Interviewer: The surface this nanobody covers is a strand, the loops at either end and nearby helices, on an RNA-binding protein from Oscillospiraceae.

The target sequence: MELKGVVAKSAAGHDKDSFYLVVRDDGEFCYIADGRRRKLEKPKRKNKKHLKPTKTVVDVSSVKTDKQLRGILKAFNNSSEED

The starting nanobody: EVQLQASGGGLVQAGGSLRLSCAASGRTSNIRPIAWFRQAPGKEREFVTAIFLKSGIASYTDSVKGRFTISRDNAKNTVYLEMNSLKPEDTAVYYCATRLSPFPVISRGAEFYEYWGQGTQVTVSS

The two are predicted to dock like this:
Amino acid sequence: MELKGVVAKSAAGHDKDSFYLVVRDDGEFCYIADGRRRKLEKPKRKNKKHLKPTKTVVDVSSVKTDKQLRGILKAFNNSSEED
Amino acid sequence: EVQLQASGGGLVQAGGSLRLSCAASGRTSNIRPIAWFRQAPGKEREFVTAIFLKSGIASYTDSVKGRFTISRDNAKNTVYLEMNSLKPEDTAVYYCATRLSPFPVISRGAEFYEYWGQGTQVTVSS
């Protein structure tokens, strides 16, 4: 399944349960960004099997800045923080 | 305030075609996206397709790929759903929906959408 543009939750590593935008899908691997540690200009390569896709799709071509990306993901990541 | 008006439903024989329209009015400067959902009797609303109005990029549920085409006319704030090769299982009330957002986001979940049009009935006879 093609995941480019999908908001997905990480299933592994230190970032487990955090949400990311899949900016590129190369088949077995994806590249993810969150506009914080994984900035748009240097997304992290992840095995697709370690991602849990959500129902949300983003038009990646319209996401120009890390700030914009953080805004998009805020609703997903806020559920893991008090305040 | 955003208002959506869906139209174009009707009765057709299997294999036939229909074109639905969804016209948006009111304060529409940040409408993104417009989506179509449908609801058959006794079932929950299900995602059919959505389009990003600015880019024209579209997403389809698997059961309608190759048969349905969504398009937009931004000058008229209107989205069209061309339905071809219609099947009896396409029978449903079709709703268009949107969310006011500065972000280019769609969702297959109905709970994402804030504004809903009145439905238009599509009936496909066998």
């Amino acid at each position: 399944m093609e995941l480019k543009g999908v908001v997905a939750k990480s299933a592994a590593g230190h970032d487990k349960d955090s949400f990311y935008l899949v900016v590129r899908d190369d088949g077995e691997f994806c590249y993810i960004a969150d506009g914080r540690r994984r900035k748009l200009e240097k997304p992290k390569r992840k095995n697709k099997k370690h991602l849990k896709p959500t129902k949300t799709v983003v038009d990646v071509s319209s996401v120009k800045t890390d700030k914009q990306l953080r805004g998009i993901l805020k609703a997903f990541n806020n559920s893991s923080e008090e305040d | 305030e955003v208002q959506l008006q869906a139209s174009g439903g009707g009765l057709v024989q299997a294999g036939g075609s229909l074109r639905l329209s969804c016209a948006a009015s009111g304060r529409t400067s940040n409408i993104r996206p417009i989506a179509w959902f449908r609801q058959a009797p006794g079932k929950e609303r299900e995602f059919v397709t959505a389009i990003f109005l600015k880019s024209g990029i579209a997403s389809y549920t698997d059961s309608v790929k190759g048969r349905f085409t969504i398009s937009r006319d931004n000058a008229k704030n209107t989205v069209y759903l061309e339905m071809n090769s219609l099947k009896p299982e396409d029978t449903a009330v079709y709703y268009c929906a949107t969310r006011l957002s500065p972000f280019p986001v769609i969702s297959r979940g109905a709970e994402f959408y804030e504004y809903w049009g009145q439905g238009t009935q599509v009936t496909v006879s066998s």

How do they meet, numbering each chain sequentially rather than by an antibody scheme?

Designer: The binder's CDR3 runs along the target's Lys55 to Asp59, making backbone hydrogen bonds, and reaches the helical Ser62, Gln68, Gly71 and Ile72. CDR2 sits beside the target's Val57, Val58 and Asp59. Every structure and binding outcome here is computed, not measured. Each design makes replacements in the best binder so far, the parent.

Interviewer: What comes of proline 104 to lysine and arginine 108 to glutamate, in CDR3?

Designer: Predicted binding is sharply reduced. Pro104 and Arg108 bond through their backbones to the target's Asp59 and Lys55. The new charges look complementary to those partners, yet no reliable pose emerges, and the contacts don't say why.

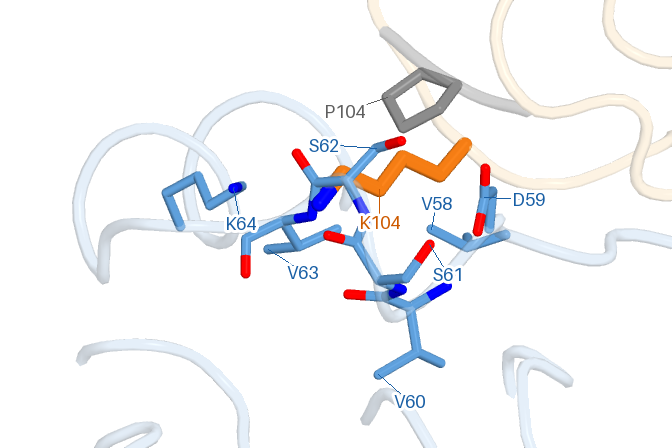
Proline 104 to lysine, overlaid on the parent's pose near Asp59 and Ser62, with the old side chain gray, the new orange and target residues blue. Each close-up shows one of several predicted models, with close polar atoms joined by dashes; the description keeps to bonds found in a majority of the models.

Interviewer: And serine 55 to tyrosine in CDR2, with phenylalanine 103 to methionine and valine 105 to phenylalanine in CDR3?

Designer: Predicted affinity is much lower, with no dependable pose. The parent's Ser55 hydrogen-bonds to the target's Asp59, while Phe103 and Val105 rest against its Ile72. Larger rings at 55 and 105 may not fit.

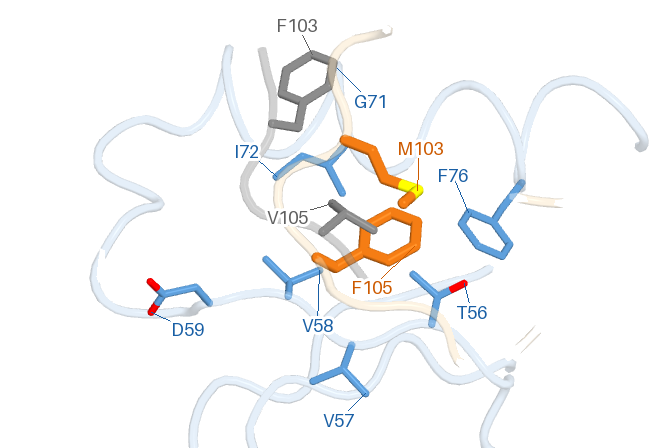
Valine 105 to phenylalanine and phenylalanine 103 to methionine, overlaid near the target's Gly71 and Ile72.

Interviewer: Serine 55 to lysine, with valine 105 to alanine?

Designer: These are expected to hurt badly, leaving the binder's placement uncertain. Lysine removes the short hydroxyl that reaches the target's Asp59, and alanine offers its Ile72 less hydrophobic surface. Either could matter.

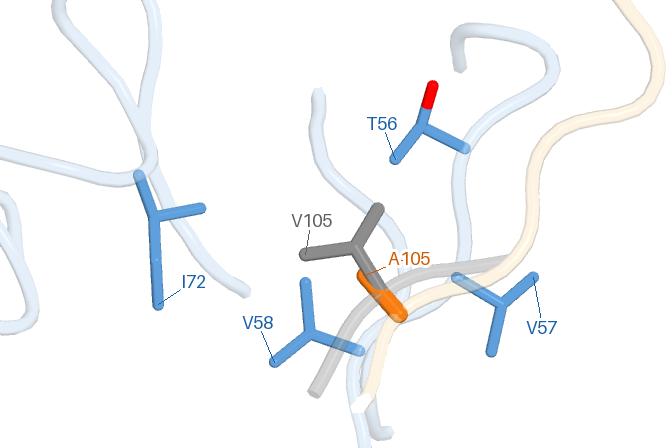
Valine 105 to alanine near the target's Val58 and Ile72.

Interviewer: What about proline 104 to tyrosine and arginine 108 to tyrosine?

Designer: Predicted binding is improved, and this becomes the parent. Both backbone bonds survive. Tyr104 still touches the target's Ser62, though it no longer packs against Asp59. Tyr108 adds packing against the target's Lys55 and Val57, plausibly because a flat ring suits their hydrocarbon surfaces.

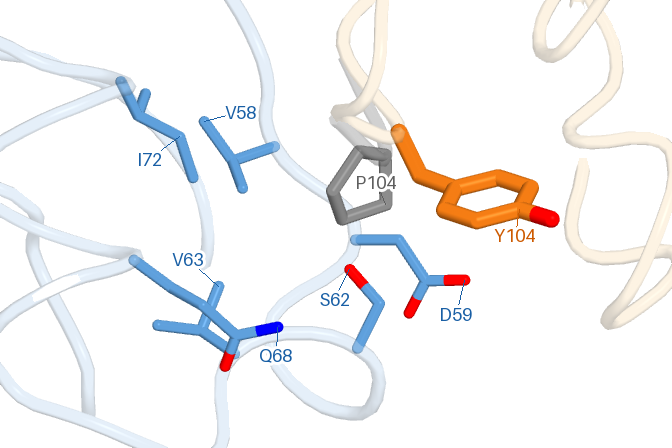
Proline 104 to tyrosine near the target's Asp59 and Ser62.

Interviewer: Phenylalanine 52 to tyrosine in CDR2, with isoleucine 106 to phenylalanine and serine 107 to alanine in CDR3?

Designer: They are predicted to destabilize the complex greatly, and no clear pose remains. Phe52 lies against the target's Val58 and Asp59, Ile106 against its Val57, and Ser107 grazes its Lys55 and Thr56. Extra bulk might crowd the strand.

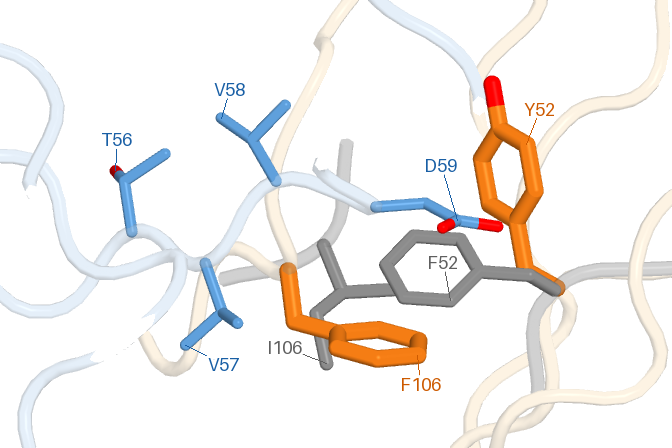
Isoleucine 106 to phenylalanine and phenylalanine 52 to tyrosine, overlaid near the target's Val57 to Asp59.

Interviewer: Phenylalanine 103 to valine, serine 107 to valine and glutamate 111 to arginine, all in CDR3?

Designer: Predicted affinity falls steeply, without a trustworthy pose. Valine may be too short to cover the target's Gly71 and Ile72 as Phe103 does. Glu111 only brushes the target's Lys55, but arginine would put like charges together.

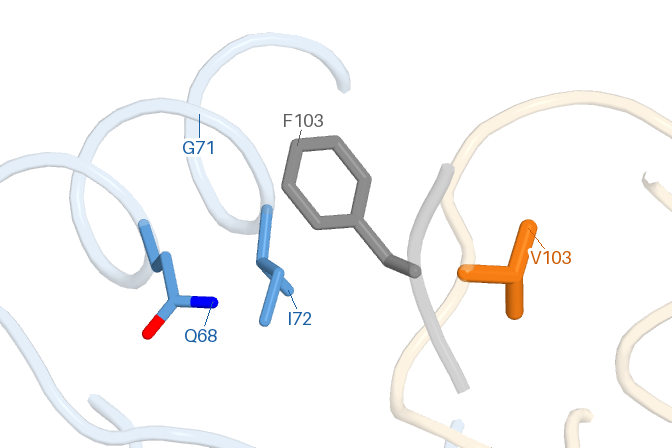
Phenylalanine 103 to valine, overlaid near the target's Gly71 and Ile72.

Interviewer: How about valine 105 to threonine and glutamate 111 to phenylalanine?

Designer: The pair is predicted to be very harmful, and the pose becomes uncertain. Threonine keeps valine's shape but brings a hydroxyl toward the target's nonpolar Ile72, while phenylalanine removes a negative charge near its Lys55.

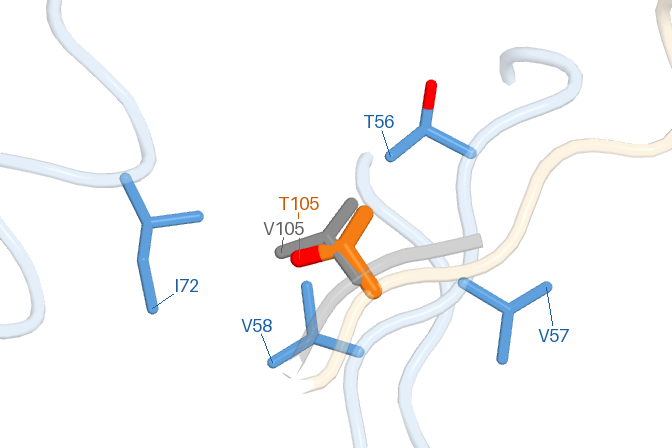
Valine 105 to threonine near the target's Val58 and Ile72.

Interviewer: Tyrosine 104 to serine, with isoleucine 106 to valine?

Designer: Predicted binding is essentially unchanged, so the parent stays. Ser104 loses the packing against the target's Ser62 but keeps the backbone bond to Asp59. Val106 still bonds to and rests against the target's Val57. Smaller side chains seem tolerable here while the backbone pairing holds.

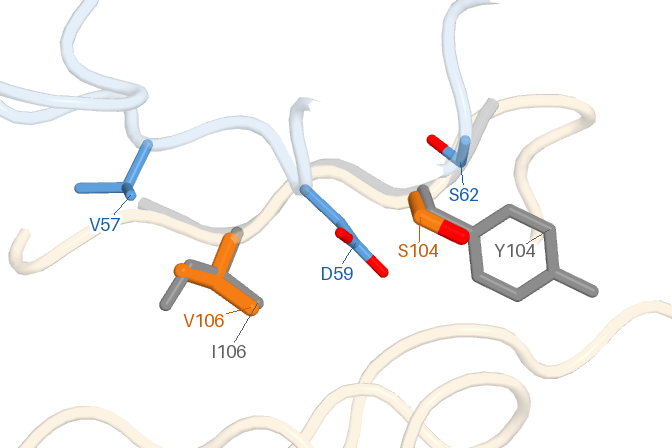
Tyrosine 104 to serine and isoleucine 106 to valine beside the target's Val57, Asp59 and Ser62.

Interviewer: Isoleucine 57 to lysine in CDR2, with phenylalanine 103 to tyrosine?

Designer: Predicted affinity is higher, and both are carried forward. The binder's Ile57 hardly reaches the target's Asp59, whereas Lys57 forms a salt bridge with it. Tyr103 covers the target's Gly71 and Ile72 as phenylalanine does. The charge pair is the likelier contributor, though it isn't isolated.

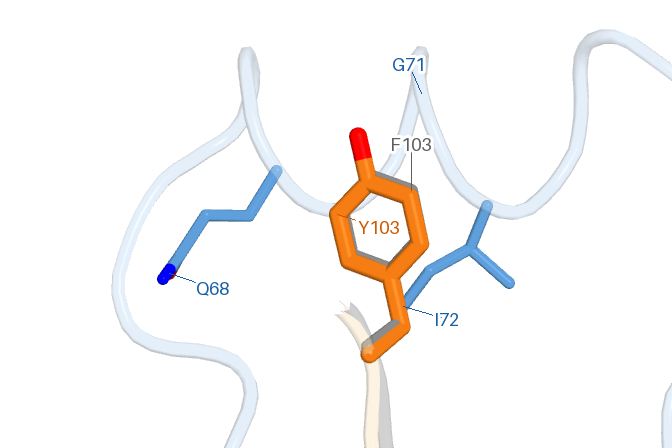
Phenylalanine 103 to tyrosine near the target's Gly71 and Ile72.

Interviewer: Then phenylalanine 52 to tyrosine, with tyrosine 103 to phenylalanine?

Designer: Predicted binding is greatly reduced, with no convincing pose. Phe103 serves in earlier parents, so suspicion falls on Tyr52, whose hydroxyl may not fit beside the target's Val58 and Asp59.

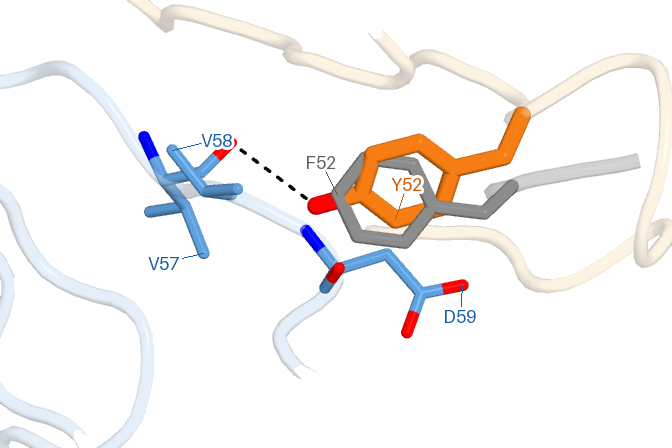
Phenylalanine 52 to tyrosine near the target's Val58 and Asp59.

Interviewer: Isoleucine 106 to valine, with serine 107 to phenylalanine?

Designer: This is expected to hurt severely, and the pose is unresolved. Val106 keeps its hold on the target's Val57 in an earlier design, which points toward Phe107. Serine's light contact with the target's Lys55 and Thr56 need not mean there is room for a ring.

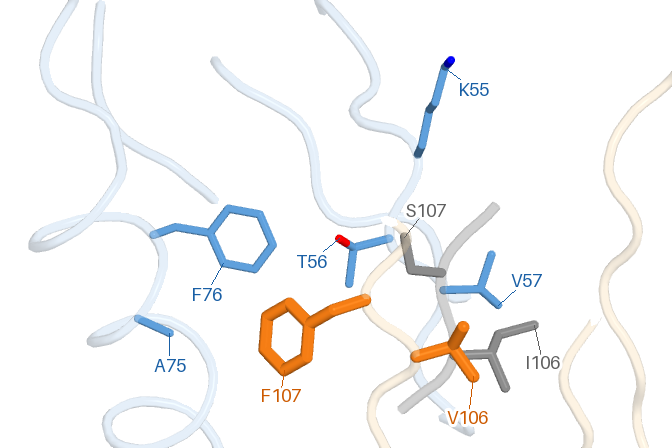
Isoleucine 106 to valine and serine 107 to phenylalanine beside the target's Lys55 to Val57.

Interviewer: Phenylalanine 52 to isoleucine, tyrosine 103 to tryptophan and serine 107 to glycine?

Designer: Predicted affinity is far lower, and no pose is credible. Isoleucine removes the flat face against the target's Val58 and Asp59, tryptophan may be oversized for its Gly71 and Ile72, and glycine could loosen CDR3.

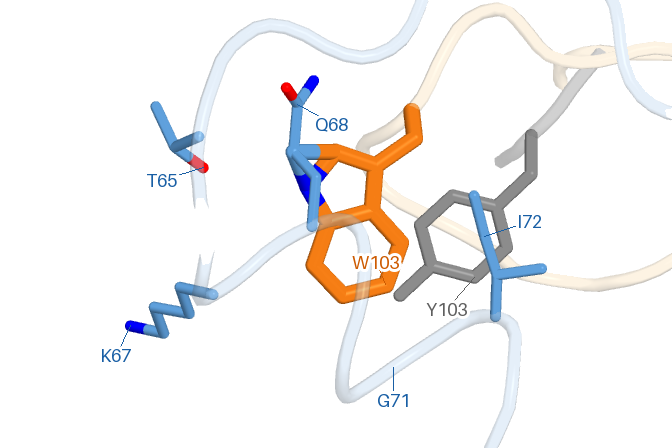
Tyrosine 103 to tryptophan near the target's Gln68, Gly71 and Ile72.

Interviewer: What of phenylalanine 52 to arginine and tyrosine 108 to tryptophan?

Designer: They are predicted to destabilize the complex strongly, leaving no firm placement. Arginine could in principle pair with the target's Asp59 but sacrifices the ring against Val58. Tryptophan may fit its Lys55 and Val57 less well than tyrosine.

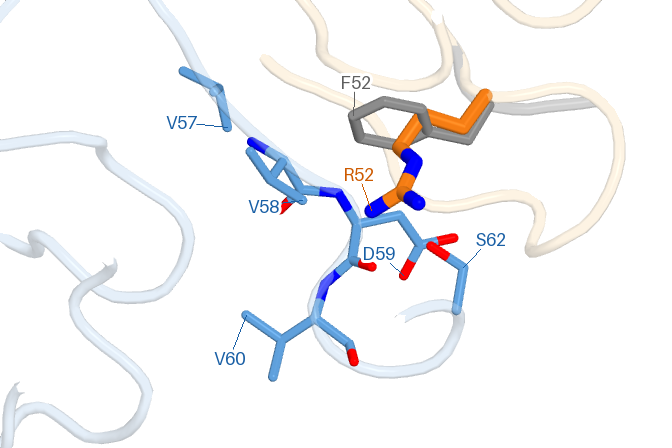
Phenylalanine 52 to arginine, overlaid near the target's Val58 and Asp59.

Interviewer: Proline 102 to glutamine, tyrosine 104 to histidine and glycine 109 to aspartate, in CDR3?

Designer: These are predicted to be helpful, making a new parent. Position 102 has no consistent target contact before or after. His104 preserves the backbone bond to the target's Asp59 and the packing against Ser62. Asp109 presses against the target's Lys55, which glycine only skims, and opposite charges may contribute. Ser107 now hydrogen-bonds to that lysine's backbone.

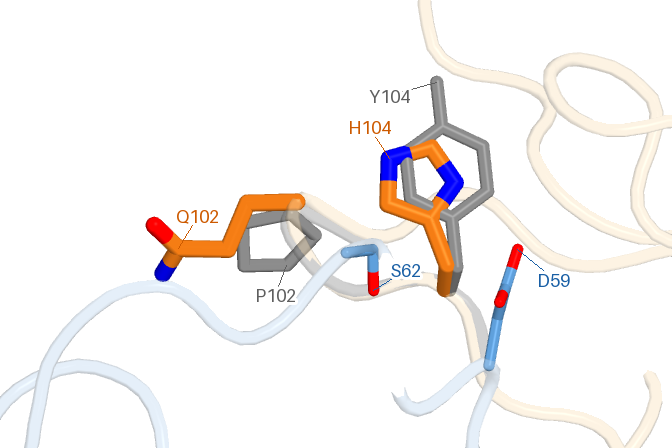
Tyrosine 104 to histidine and proline 102 to glutamine, with the target's Asp59 and Ser62.

Interviewer: Phenylalanine 52 to methionine, lysine 57 to methionine and serine 107 to aspartate?

Designer: Predicted binding drops heavily, with no reliable pose. The binder gives up its ring against the target's Val57 to Asp59, its salt bridge to Asp59, and the serine bonded to Lys55. The losses can't be separated.

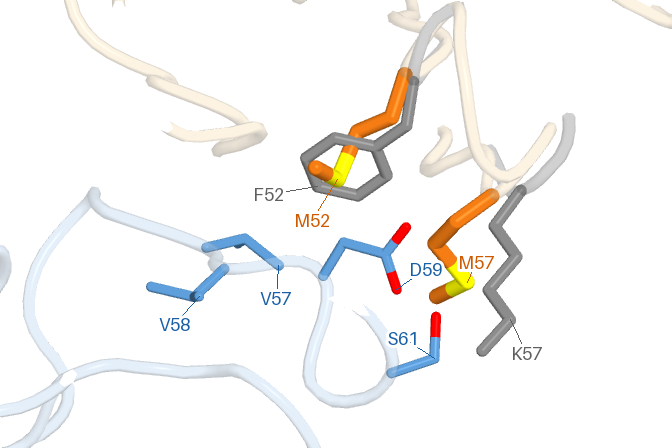
Phenylalanine 52 to methionine and lysine 57 to methionine, overlaid near the target's Val57 to Asp59.

Interviewer: Serine 55 to proline, with isoleucine 106 to threonine?

Designer: Expect these to hurt considerably, as the prediction finds no settled pose. Proline cannot donate serine's hydrogen bond to the target's Asp59, and threonine is a more polar partner for its Val57.

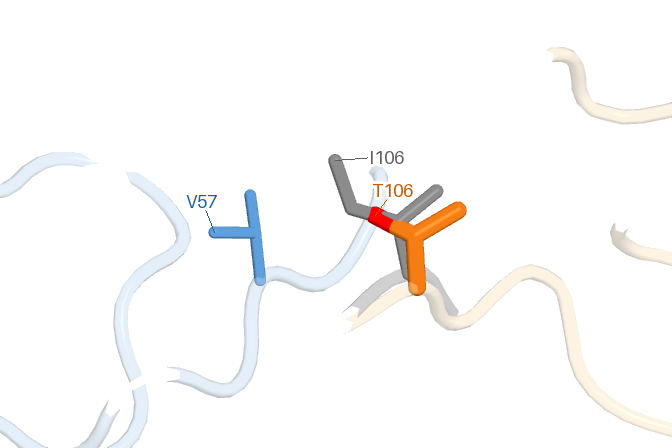
Isoleucine 106 to threonine beside the target's Val57.

Interviewer: Phenylalanine 52 to lysine, isoleucine 106 to tyrosine and serine 107 to glutamine?

Designer: Again predicted affinity is much lower and the pose doubtful. Lysine brings charge toward the target's Val57 and Val58, while the larger residues at 106 and 107 may disturb the pairing with its Val57 and Lys55.

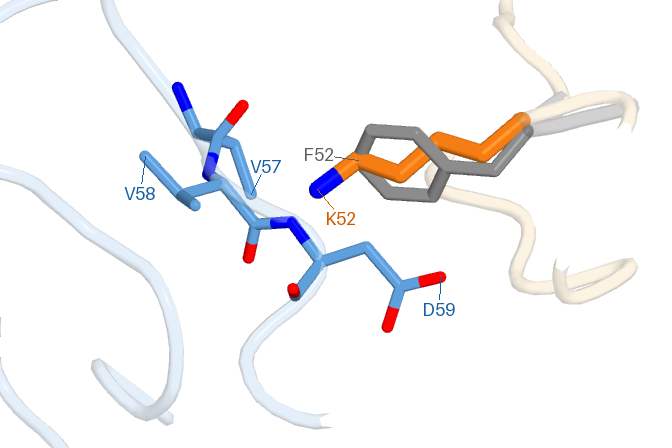
Phenylalanine 52 to lysine, overlaid near the target's Val57 to Asp59.

Interviewer: Histidine 104 to proline, valine 105 to isoleucine and tyrosine 108 to methionine?

Designer: Predicted binding is markedly reduced, although the pose and both backbone bonds persist. Pro104 adds packing against the target's Asp59, and Ile105 leans on its Ile72, which this parent's Val105 merely brushes. Met108 keeps the target's Lys55 but loses Val57. That may matter, but the contacts don't fully explain so large a fall.

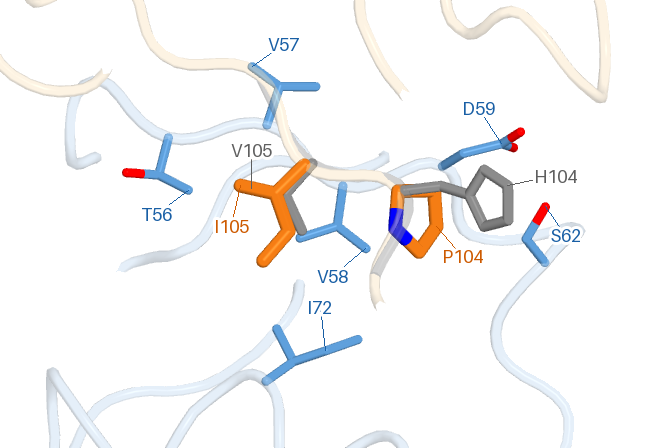
Histidine 104 to proline and valine 105 to isoleucine near the target's Asp59, Ser62 and Ile72.

Interviewer: Phenylalanine 52 to tyrosine, isoleucine 106 to valine and tyrosine 108 to aspartate?

Designer: The combination is predicted to be very harmful, with no secure pose. Val106 is tolerated earlier, but Tyr52 is already suspect, and Asp108 removes the ring lying against the target's Lys55 and Val57.

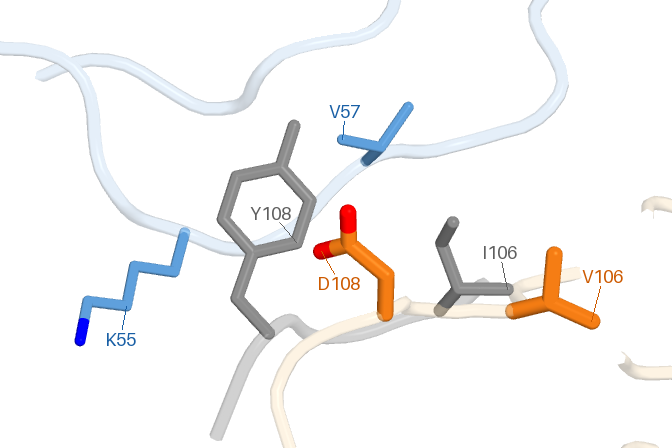
Isoleucine 106 to valine and tyrosine 108 to aspartate beside the target's Lys55 and Val57.

Interviewer: Which design is best overall?

Designer: The one carrying Lys57, Gln102, Tyr103, His104, Tyr108 and Asp109. Its modelled interface is confident, and its predicted binding is far better than the starting nanobody's.

Its sequence: EVQLQASGGGLVQAGGSLRLSCAASGRTSNIRPIAWFRQAPGKEREFVTAIFLKSGKASYTDSVKGRFTISRDNAKNTVYLEMNSLKPEDTAVYYCATRLSQYHVISYDAEFYEYWGQGTQVTVSS

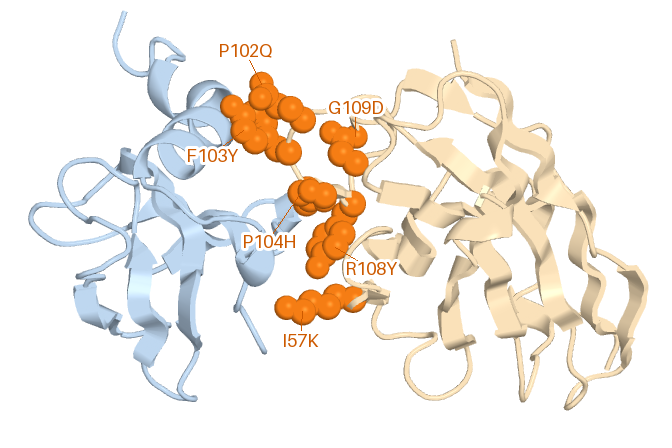
The final complex, with the target pale blue, the binder pale orange and side chains that differ from the start as orange spheres.

Interviewer: So what does this target want from a binder?

Designer: The predictions favor a CDR3 whose backbone at 104, 106 and 108 pairs with the target's Asp59, Val57 and Lys55. Position 104 accepts several side chains, 106 suits isoleucine or valine, and 108 suits tyrosine, with a small serine at 107 and aspartate at 109 near the target's lysine. Phenylalanine or tyrosine at 103 covers the target's Gly71 and Ile72. In CDR2, they favor Phe52 against the strand, with Ser55 and Lys57 engaging the target's Asp59.

They disfavor bulky rings at 106 and 107, and charges placed only because an opposite charge is nearby. Every design replacing the binder's Phe52, Ser55, Val105 or Ser107 has much lower predicted affinity. Those replacements always come with others, so individual blame is an inference, but the cautious choice is to leave those positions alone.